The nanobody in this series covered a largely hydrophobic surface of ribosomal silencing factor RsfS from Spirochaetota. Strands there presented tryptophan, leucine and an exposed aspartate, bordered by loops and a helical stretch bearing more aromatic side chains. All structures and binding outcomes below were computed, and none was measured.

Target sequence: MSDAGTKQLVAEIARFITDHKGKDPVVIDVSEQAGWTDFFVVATVMSLGHLKGITRELWSFLKERNVEVFNRHKGVAGDGWELIDCGSIIIHLMSEELRDFYALEKLWHKGEKVDFLKVALEDKEPLV

Starting nanobody: EVQLVESGGGLVQAGGSLRLSCVASGIIPGLRYMAWYRQPPGNERDWVATIKRERITYADSVKGRFTVSRDNAKNTLYLQMNSLEPEDTATYYCWDMILDIWGQGTLVTVSS

Predicted structure:
Amino acid sequence: MSDAGTKQLVAEIARFITDHKGKDPVVIDVSEQAGWTDFFVVATVMSLGHLKGITRELWSFLKERNVEVFNRHKGVAGDGWELIDCGSIIIHLMSEELRDFYALEKLWHKGEKVDFLKVALEDKEPLV
Amino acid sequence: EVQLVESGGGLVQAGGSLRLSCVASGIIPGLRYMAWYRQPPGNERDWVATIKRERITYADSVKGRFTVSRDNAKNTLYLQMNSLEPEDTATYYCWDMILDIWGQGTLVTVSS
């Protein structure tokens, strides 16, 4: 069972990816099926340069929020799939080709898709 | 479609060694989120070892005797099993945690 703090964080990550031009991010709550993590975030990147750029910005974003990254030296950026392991959240930045081939959304279809835009909007405090 | 195929099982005397292979078809993220499980005859599937987050962990019952390694050029995960005991008799499975896929298993029988 994922908690509200993690759900808020995953929504912020998905919005960050959108803001940095990642395409079609999807958040899947896998906590009841996976047993070792709570959320997948899957998004499409347009090039290797784009992948590396989003990854670098995302590391800074996560550091600012004191989120530990367990595979800090990244996995598969050279073949178009970057996996960023935040423990309860696993981020998959993939080329369109690899995203279509592996179809993580279909593989984890019993997981609840999270409407991350609704979560992010509902939880923001007013500016002072 | 990605498949996992285990091999290397067989009959071995106690104290012997075997090396199991798990070959992945297709592209997998560096074989970095995988595990070995085993199912003794008539029993539930038990955890053996996991590789994830740049770390390898082992069940207490196999620690010091079993070693996980990988060869990314061959898309192969290995389980080196030394000092085998009759209690290690089981069908051994590999599991990819990201894709949530299992191999069909390979039978290991350790005789007294």

Numbering runs sequentially along each chain rather than following an antibody scheme. Every edit was made in the binder, and each variant was built on and compared with the baseline, the best design up to that point.

Initially, the binder's CDR1 reached from target Y102 across W81 to D85, and CDR2 met target F70 and D85. In CDR3, binder I98 sat among target W36, W81, L83 and H92.

## Variant 1: D100Q

D100Q was predicted to be tolerated, with about the same affinity. This CDR3 residue lay against target W108 as either aspartate or glutamine, suggesting that its charge mattered little here. Binder K52 and R53 picked up contacts with target W36, but the starting design remained the baseline.

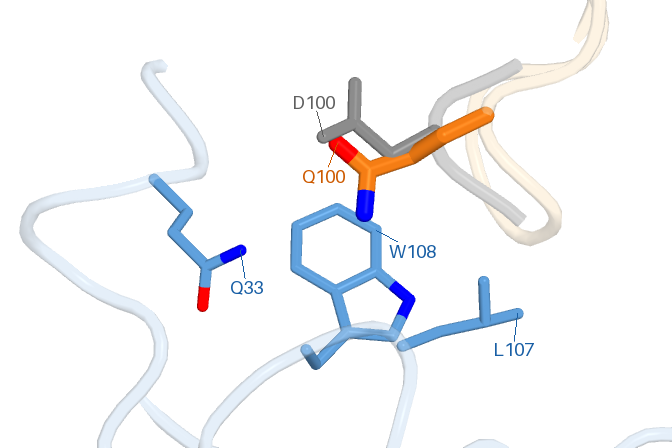
D100Q beside target Q33, L107 and W108, with the old side chain gray, the new one orange and target residues blue. Only one of the repeated predictions is pictured each time, with dashes for its possible hydrogen bonds; the text counts only contacts that most of the models share.

## Variant 2: K52R/D100Q

With K52R/D100Q, predicted affinity was lower. In CDR2, lysine had only grazed target W36, whereas arginine rested against it, formed a salt bridge with target D85 and hydrogen-bonded to the target G87 backbone. Binder Q100 still touched target W108. Since D100Q alone was neutral, arginine was the likelier cause, although its added contacts did not explain a loss.

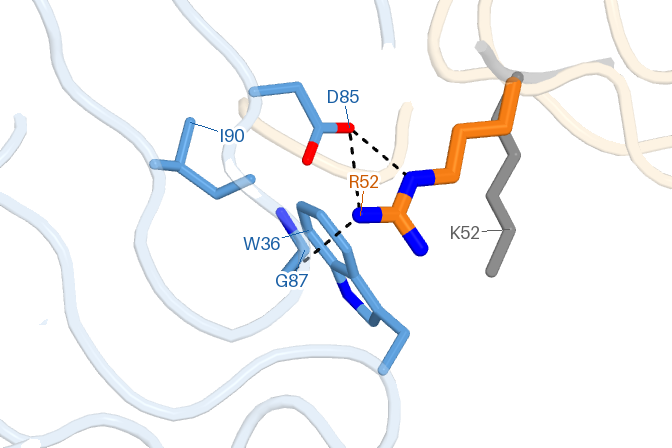
K52R with target W36, D85, G87 and I90.

## Variant 3: Y33P

Y33P brought a large predicted loss. The CDR1 tyrosine had covered target W36, L83 and D85 and hydrogen-bonded to the aspartate, while proline reached only W36. Binder I27, I98 and D100 also lost contacts with target aromatics. Removing the tyrosine's bulk and hydroxyl probably left this patch poorly complemented.

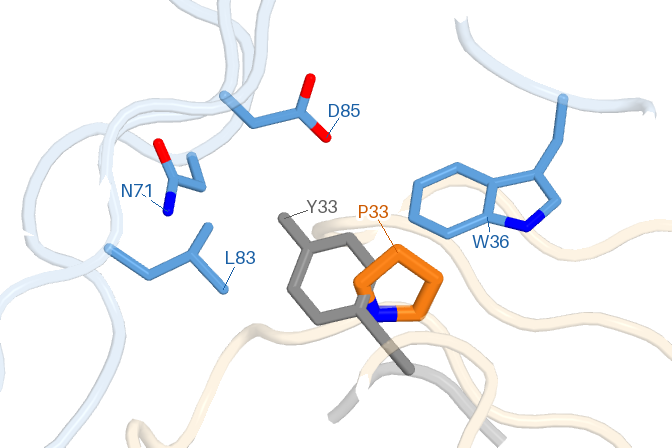
Y33P near target W36, N71, L83 and D85.

## Variant 4: I27H/I28F

I27H/I28F was predicted to be damaging. Binder I27 had touched target L98 and Y102, and both CDR1 isoleucines had made backbone hydrogen bonds to Y102. Histidine instead met target A77 and hydrogen-bonded to D79, while phenylalanine found no lasting partner. The binder settled differently, and its Y33 and I98 lost some hydrophobic contact. Neither edit could be blamed individually.

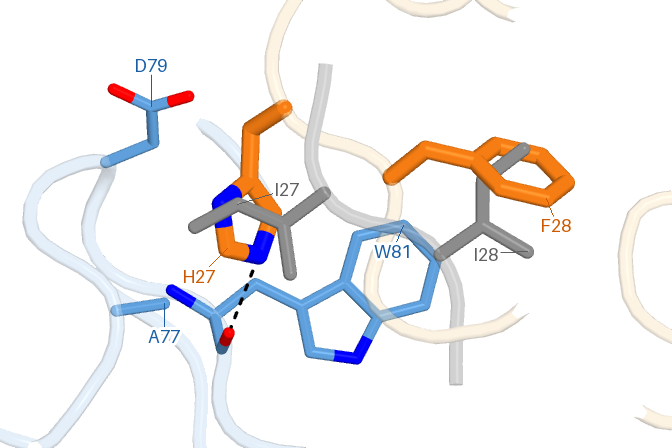
I27H/I28F near target A77, D79 and W81, with the old binder superimposed on the new pose.

## Variant 5: P29I/M97T

Predicted affinity was far lower for P29I/M97T. Binder position 29 in CDR1 still touched target W81, and position 97 in CDR3 still touched target W36. Binder R53 lost its hydrogen bond to target G87, but the contacts hardly accounted for so large a drop. Losing proline's rigidity or methionine's long nonpolar chain might have contributed.

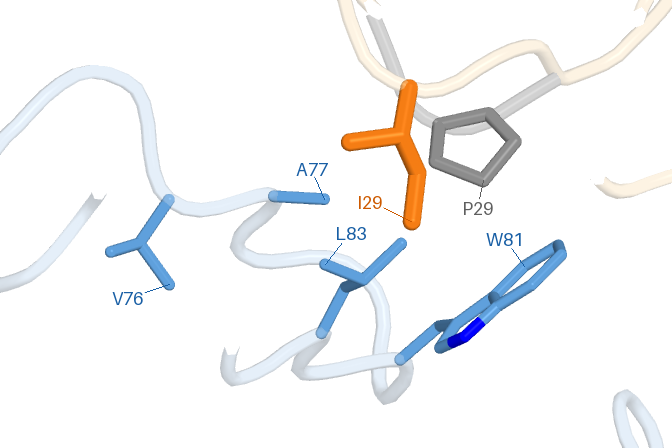
P29I among target V76, A77, W81 and L83.

## Variant 6: Y33P/K52R

Y33P/K52R gave a predicted gain and became the baseline. Proline lay against target W36 and L83, giving up tyrosine's hydrogen bond to target D85. Arginine, unlike the lysine before it, formed a salt bridge with D85 and hydrogen-bonded to the backbones of target W36 and G87.

Each edit had fared badly without the other. A plausible reading is that tyrosine and arginine competed for the space around target D85, so proline made room while arginine replaced the missing polar partner.

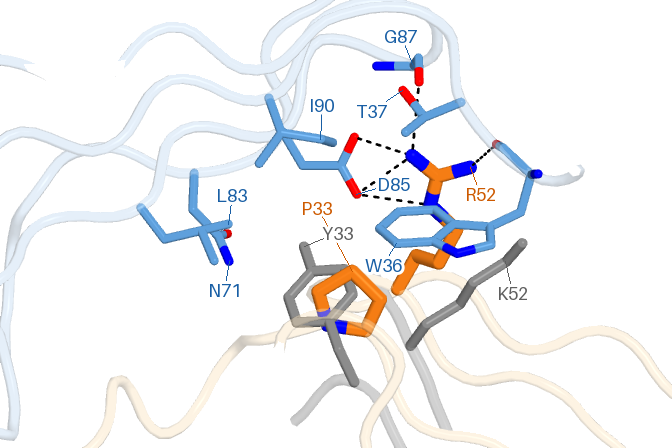
Y33P/K52R with target W36, T37, N71, L83, D85, G87 and I90.

## Variant 7: L31N/D100Q

L31N/D100Q was predicted to be advantageous, and both edits were carried forward. In CDR1, leucine had merely brushed target N71, whereas asparagine hydrogen-bonded to the target L83 backbone. A small amide suits such an exposed stretch of strand. Glutamine restored the contact with target W108 that binder D100 no longer held in this baseline. D100Q had been neutral earlier, but on another background, so the credit could not be divided.

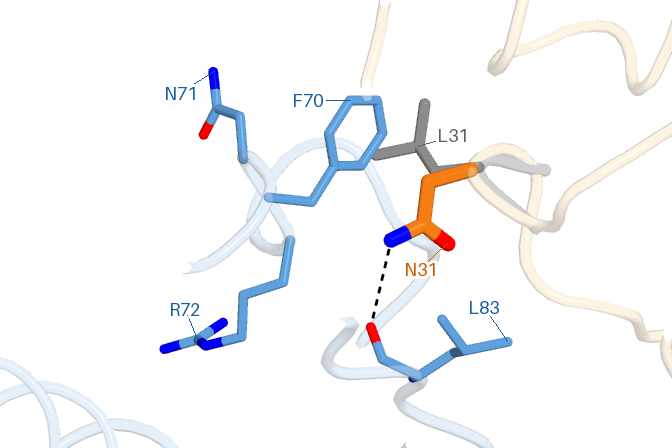
L31N beside target F70, N71, R72 and L83.

## Variant 8: I28T/M97I

A large predicted loss followed I28T/M97I. Binder I28 had rested on target W81 and binder M97 on target W36. The variant could not be placed reliably, leaving no new contacts to interpret. Both edits that replaced M97 with a shorter, beta-branched residue had now accompanied large predicted losses, though neither was tested alone.

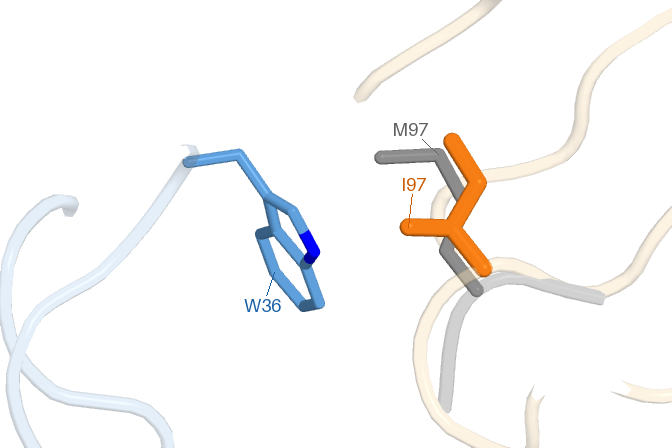
M97I near target W36, with the variant overlaid on the earlier design's pose.

## Variant 9: R52Y

R52Y made predicted affinity much lower. Tyrosine still touched target W36 and hydrogen-bonded to target D85, but it lacked arginine's salt bridge and bonds to the target W36 and G87 backbones. Binder N31 also lost its bond to target L83. A lone hydroxyl apparently could not replace a charged group that donates hydrogen bonds in several directions.

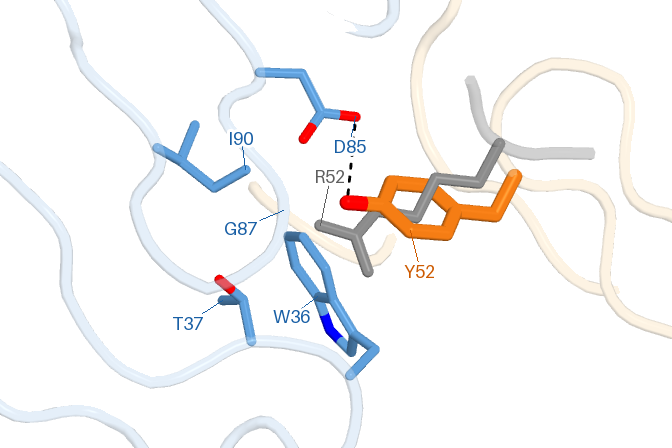
R52Y with target W36, T37, D85, G87 and I90.

## Variant 10: P29D/N31F

P29D/N31F was predicted to be severely damaging, and no dependable binding arrangement emerged. In the baseline, binder P29 lay against target W81 and L83, and binder N31 bonded to the L83 backbone. Placing a charge on that hydrophobic patch or swapping the amide for a bulky ring could each have been responsible.

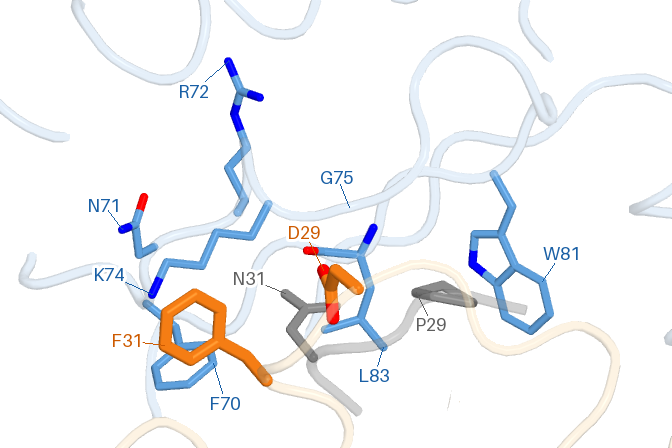
P29D/N31F overlaid on the earlier design's pose, near target F70, N71, R72, K74, G75, W81 and L83.

## Variant 11: L99Y

For L99Y, the predicted loss was large. The CDR3 leucine had nestled against target Y102, and with tyrosine the complex could not be modelled with confidence. The longer, rigid, hydroxyl-tipped side chain may have been too much for the space beside that helix.

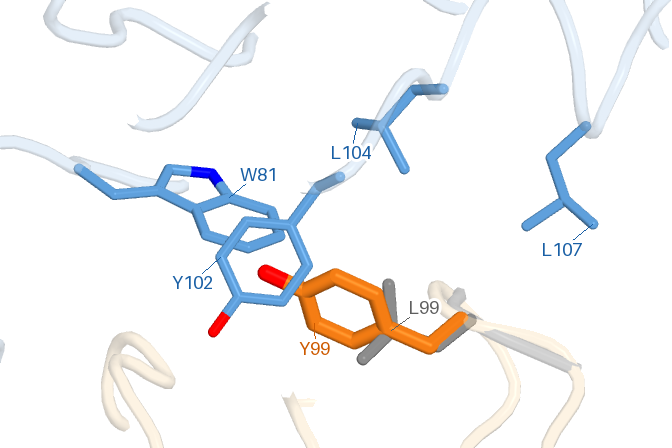
L99Y overlaid on the earlier design's pose, near target W81, Y102, L104 and L107.

## Variant 12: I98M

Predicted affinity was far lower with I98M. Binder I98 had filled a pocket lined by target W36, F40, L83, H92 and L104, while its backbone hydrogen-bonded to target W108. The methionine variant had no trustworthy placement. Because both residues are hydrophobic, the pocket probably depended on isoleucine's compact, branched shape.

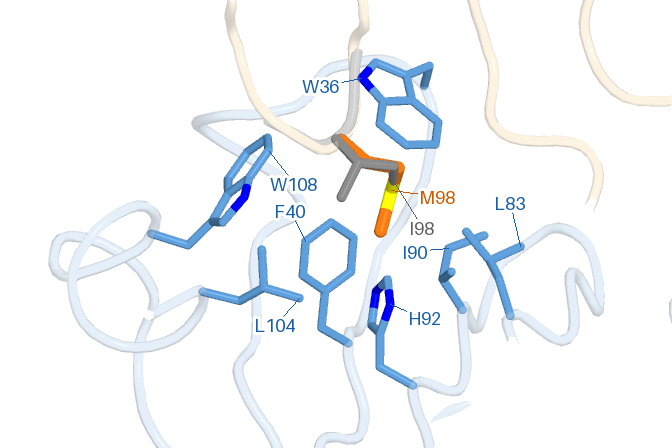
I98M overlaid on the earlier design's pose, among target W36, F40, L83, I90, H92, L104 and W108.

## Variant 13: N31M

N31M was predicted to be damaging. Methionine only skimmed target F70 and K74, and asparagine's hydrogen bond to the target L83 backbone disappeared, as did binder R53's contact with target G87. This single edit supported the idea that a small polar residue suited position 31 better than a nonpolar one.

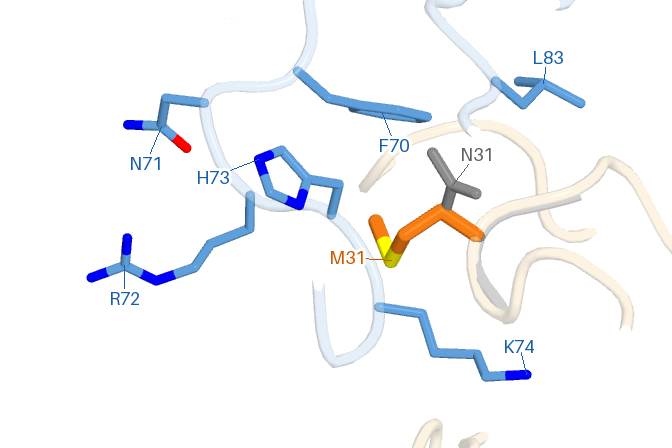
N31M near target F70, N71, R72, H73, K74 and L83.

## Variant 14: I27Q/E54L

I27Q/E54L produced a large predicted loss. Binder I27 had touched target D79 and L98 and made a backbone bond to target Y102, while binder E54 in CDR2 had grazed target F70 and N71. Neither replacement held a consistent contact, and the binder moved on the surface. Losing I27's hydrophobic anchorage was a plausible cause, but E54L could have contributed.

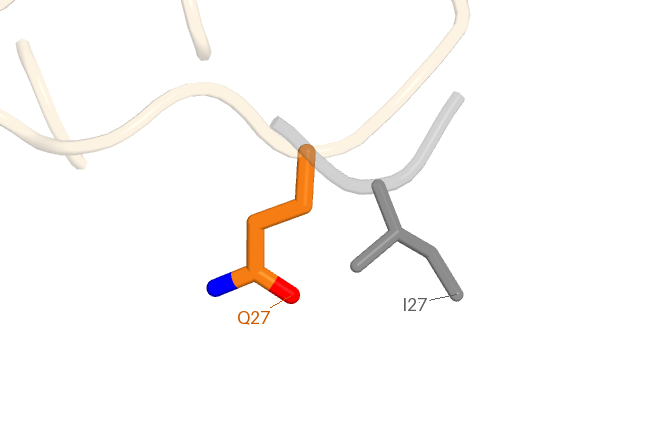
I27Q with the old binder superimposed on the new pose and no target residue near enough to draw.

## Variant 15: E54Y/Q100W

E54Y/Q100W was predicted to be strongly damaging. Tyrosine, like the glutamate it replaced, made only glancing contact with target F70. Tryptophan kept glutamine's contact with target W108 and added target Q33, but the binder was repositioned and its N31 lost the bond to target L83. One or both rings may have displaced a better fit.

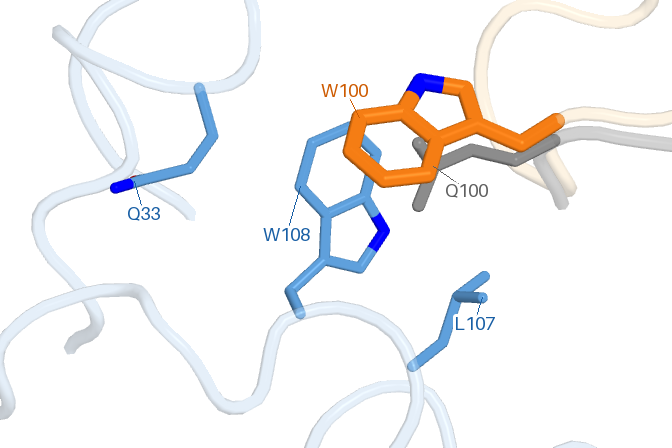
Q100W beside target Q33, L107 and W108.

## Variant 16: R53G

With R53G, predicted affinity was higher, and the edit was kept. This CDR2 arginine had lain against target F70, D85 and G87, whereas glycine scarcely reached F70 and N71. Its neighbors gained, however: binder R52 met target F70, binder E54 formed a backbone-to-backbone hydrogen bond with F70, and binder P33 regained target L83. Binder N31 lost its bond to L83. Removing a bulky side chain probably let the loop settle closer.

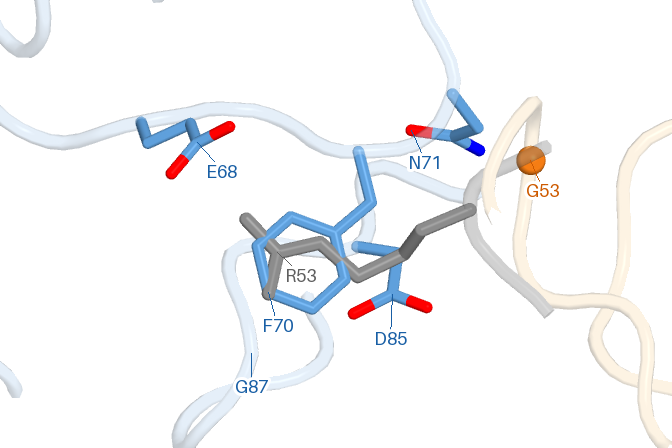
R53G with target E68, F70, N71, D85 and G87.

## The resulting design

The best design overall carried L31N/Y33P/K52R/R53G/D100Q, and its predicted affinity was far higher than that of the start. In its confidently modelled interface, binder N31 hydrogen-bonded to target H73, and binder R55 formed a salt bridge with target E68.

Final nanobody: EVQLVESGGGLVQAGGSLRLSCVASGIIPGNRPMAWYRQPPGNERDWVATIRGERITYADSVKGRFTVSRDNAKNTLYLQMNSLEPEDTATYYCWDMILQIWGQGTLVTVSS

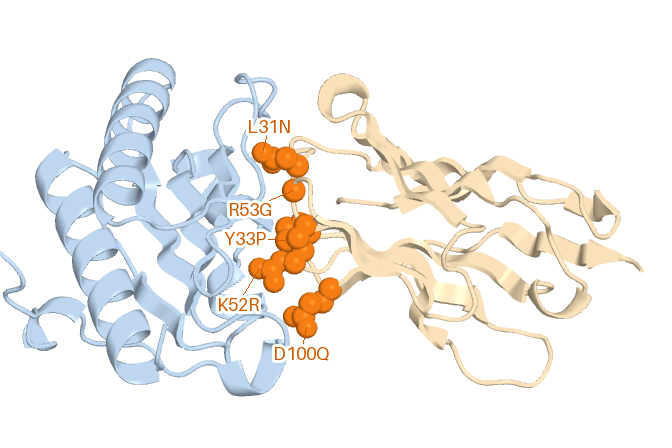
The final complex, with the target pale blue, the binder pale orange and side chains that differ from the start as orange spheres.

## What this target wanted from a binder

The predictions favored closely fitted nonpolar side chains: isoleucine at binder position 98 in the pocket by target W36 and L83, and leucine at 99 against target Y102. They also favored keeping binder I27, I28, P29 and M97, although those were only changed in paired edits.

At target D85, they favored arginine at binder position 52, provided position 33 was proline rather than tyrosine. Nearby, they preferred a small hydrogen-bonding residue at binder position 31 and glycine at 53, with glutamine acceptable at 100 against target W108.

The predictions argued against methionine at binder positions 31 and 98, tyrosine at 52 and 99, and making either Y33P or K52R without the other. Every variant that introduced an aromatic side chain had lower predicted affinity, so this aromatic-rich surface seemed to reward fit over added bulk.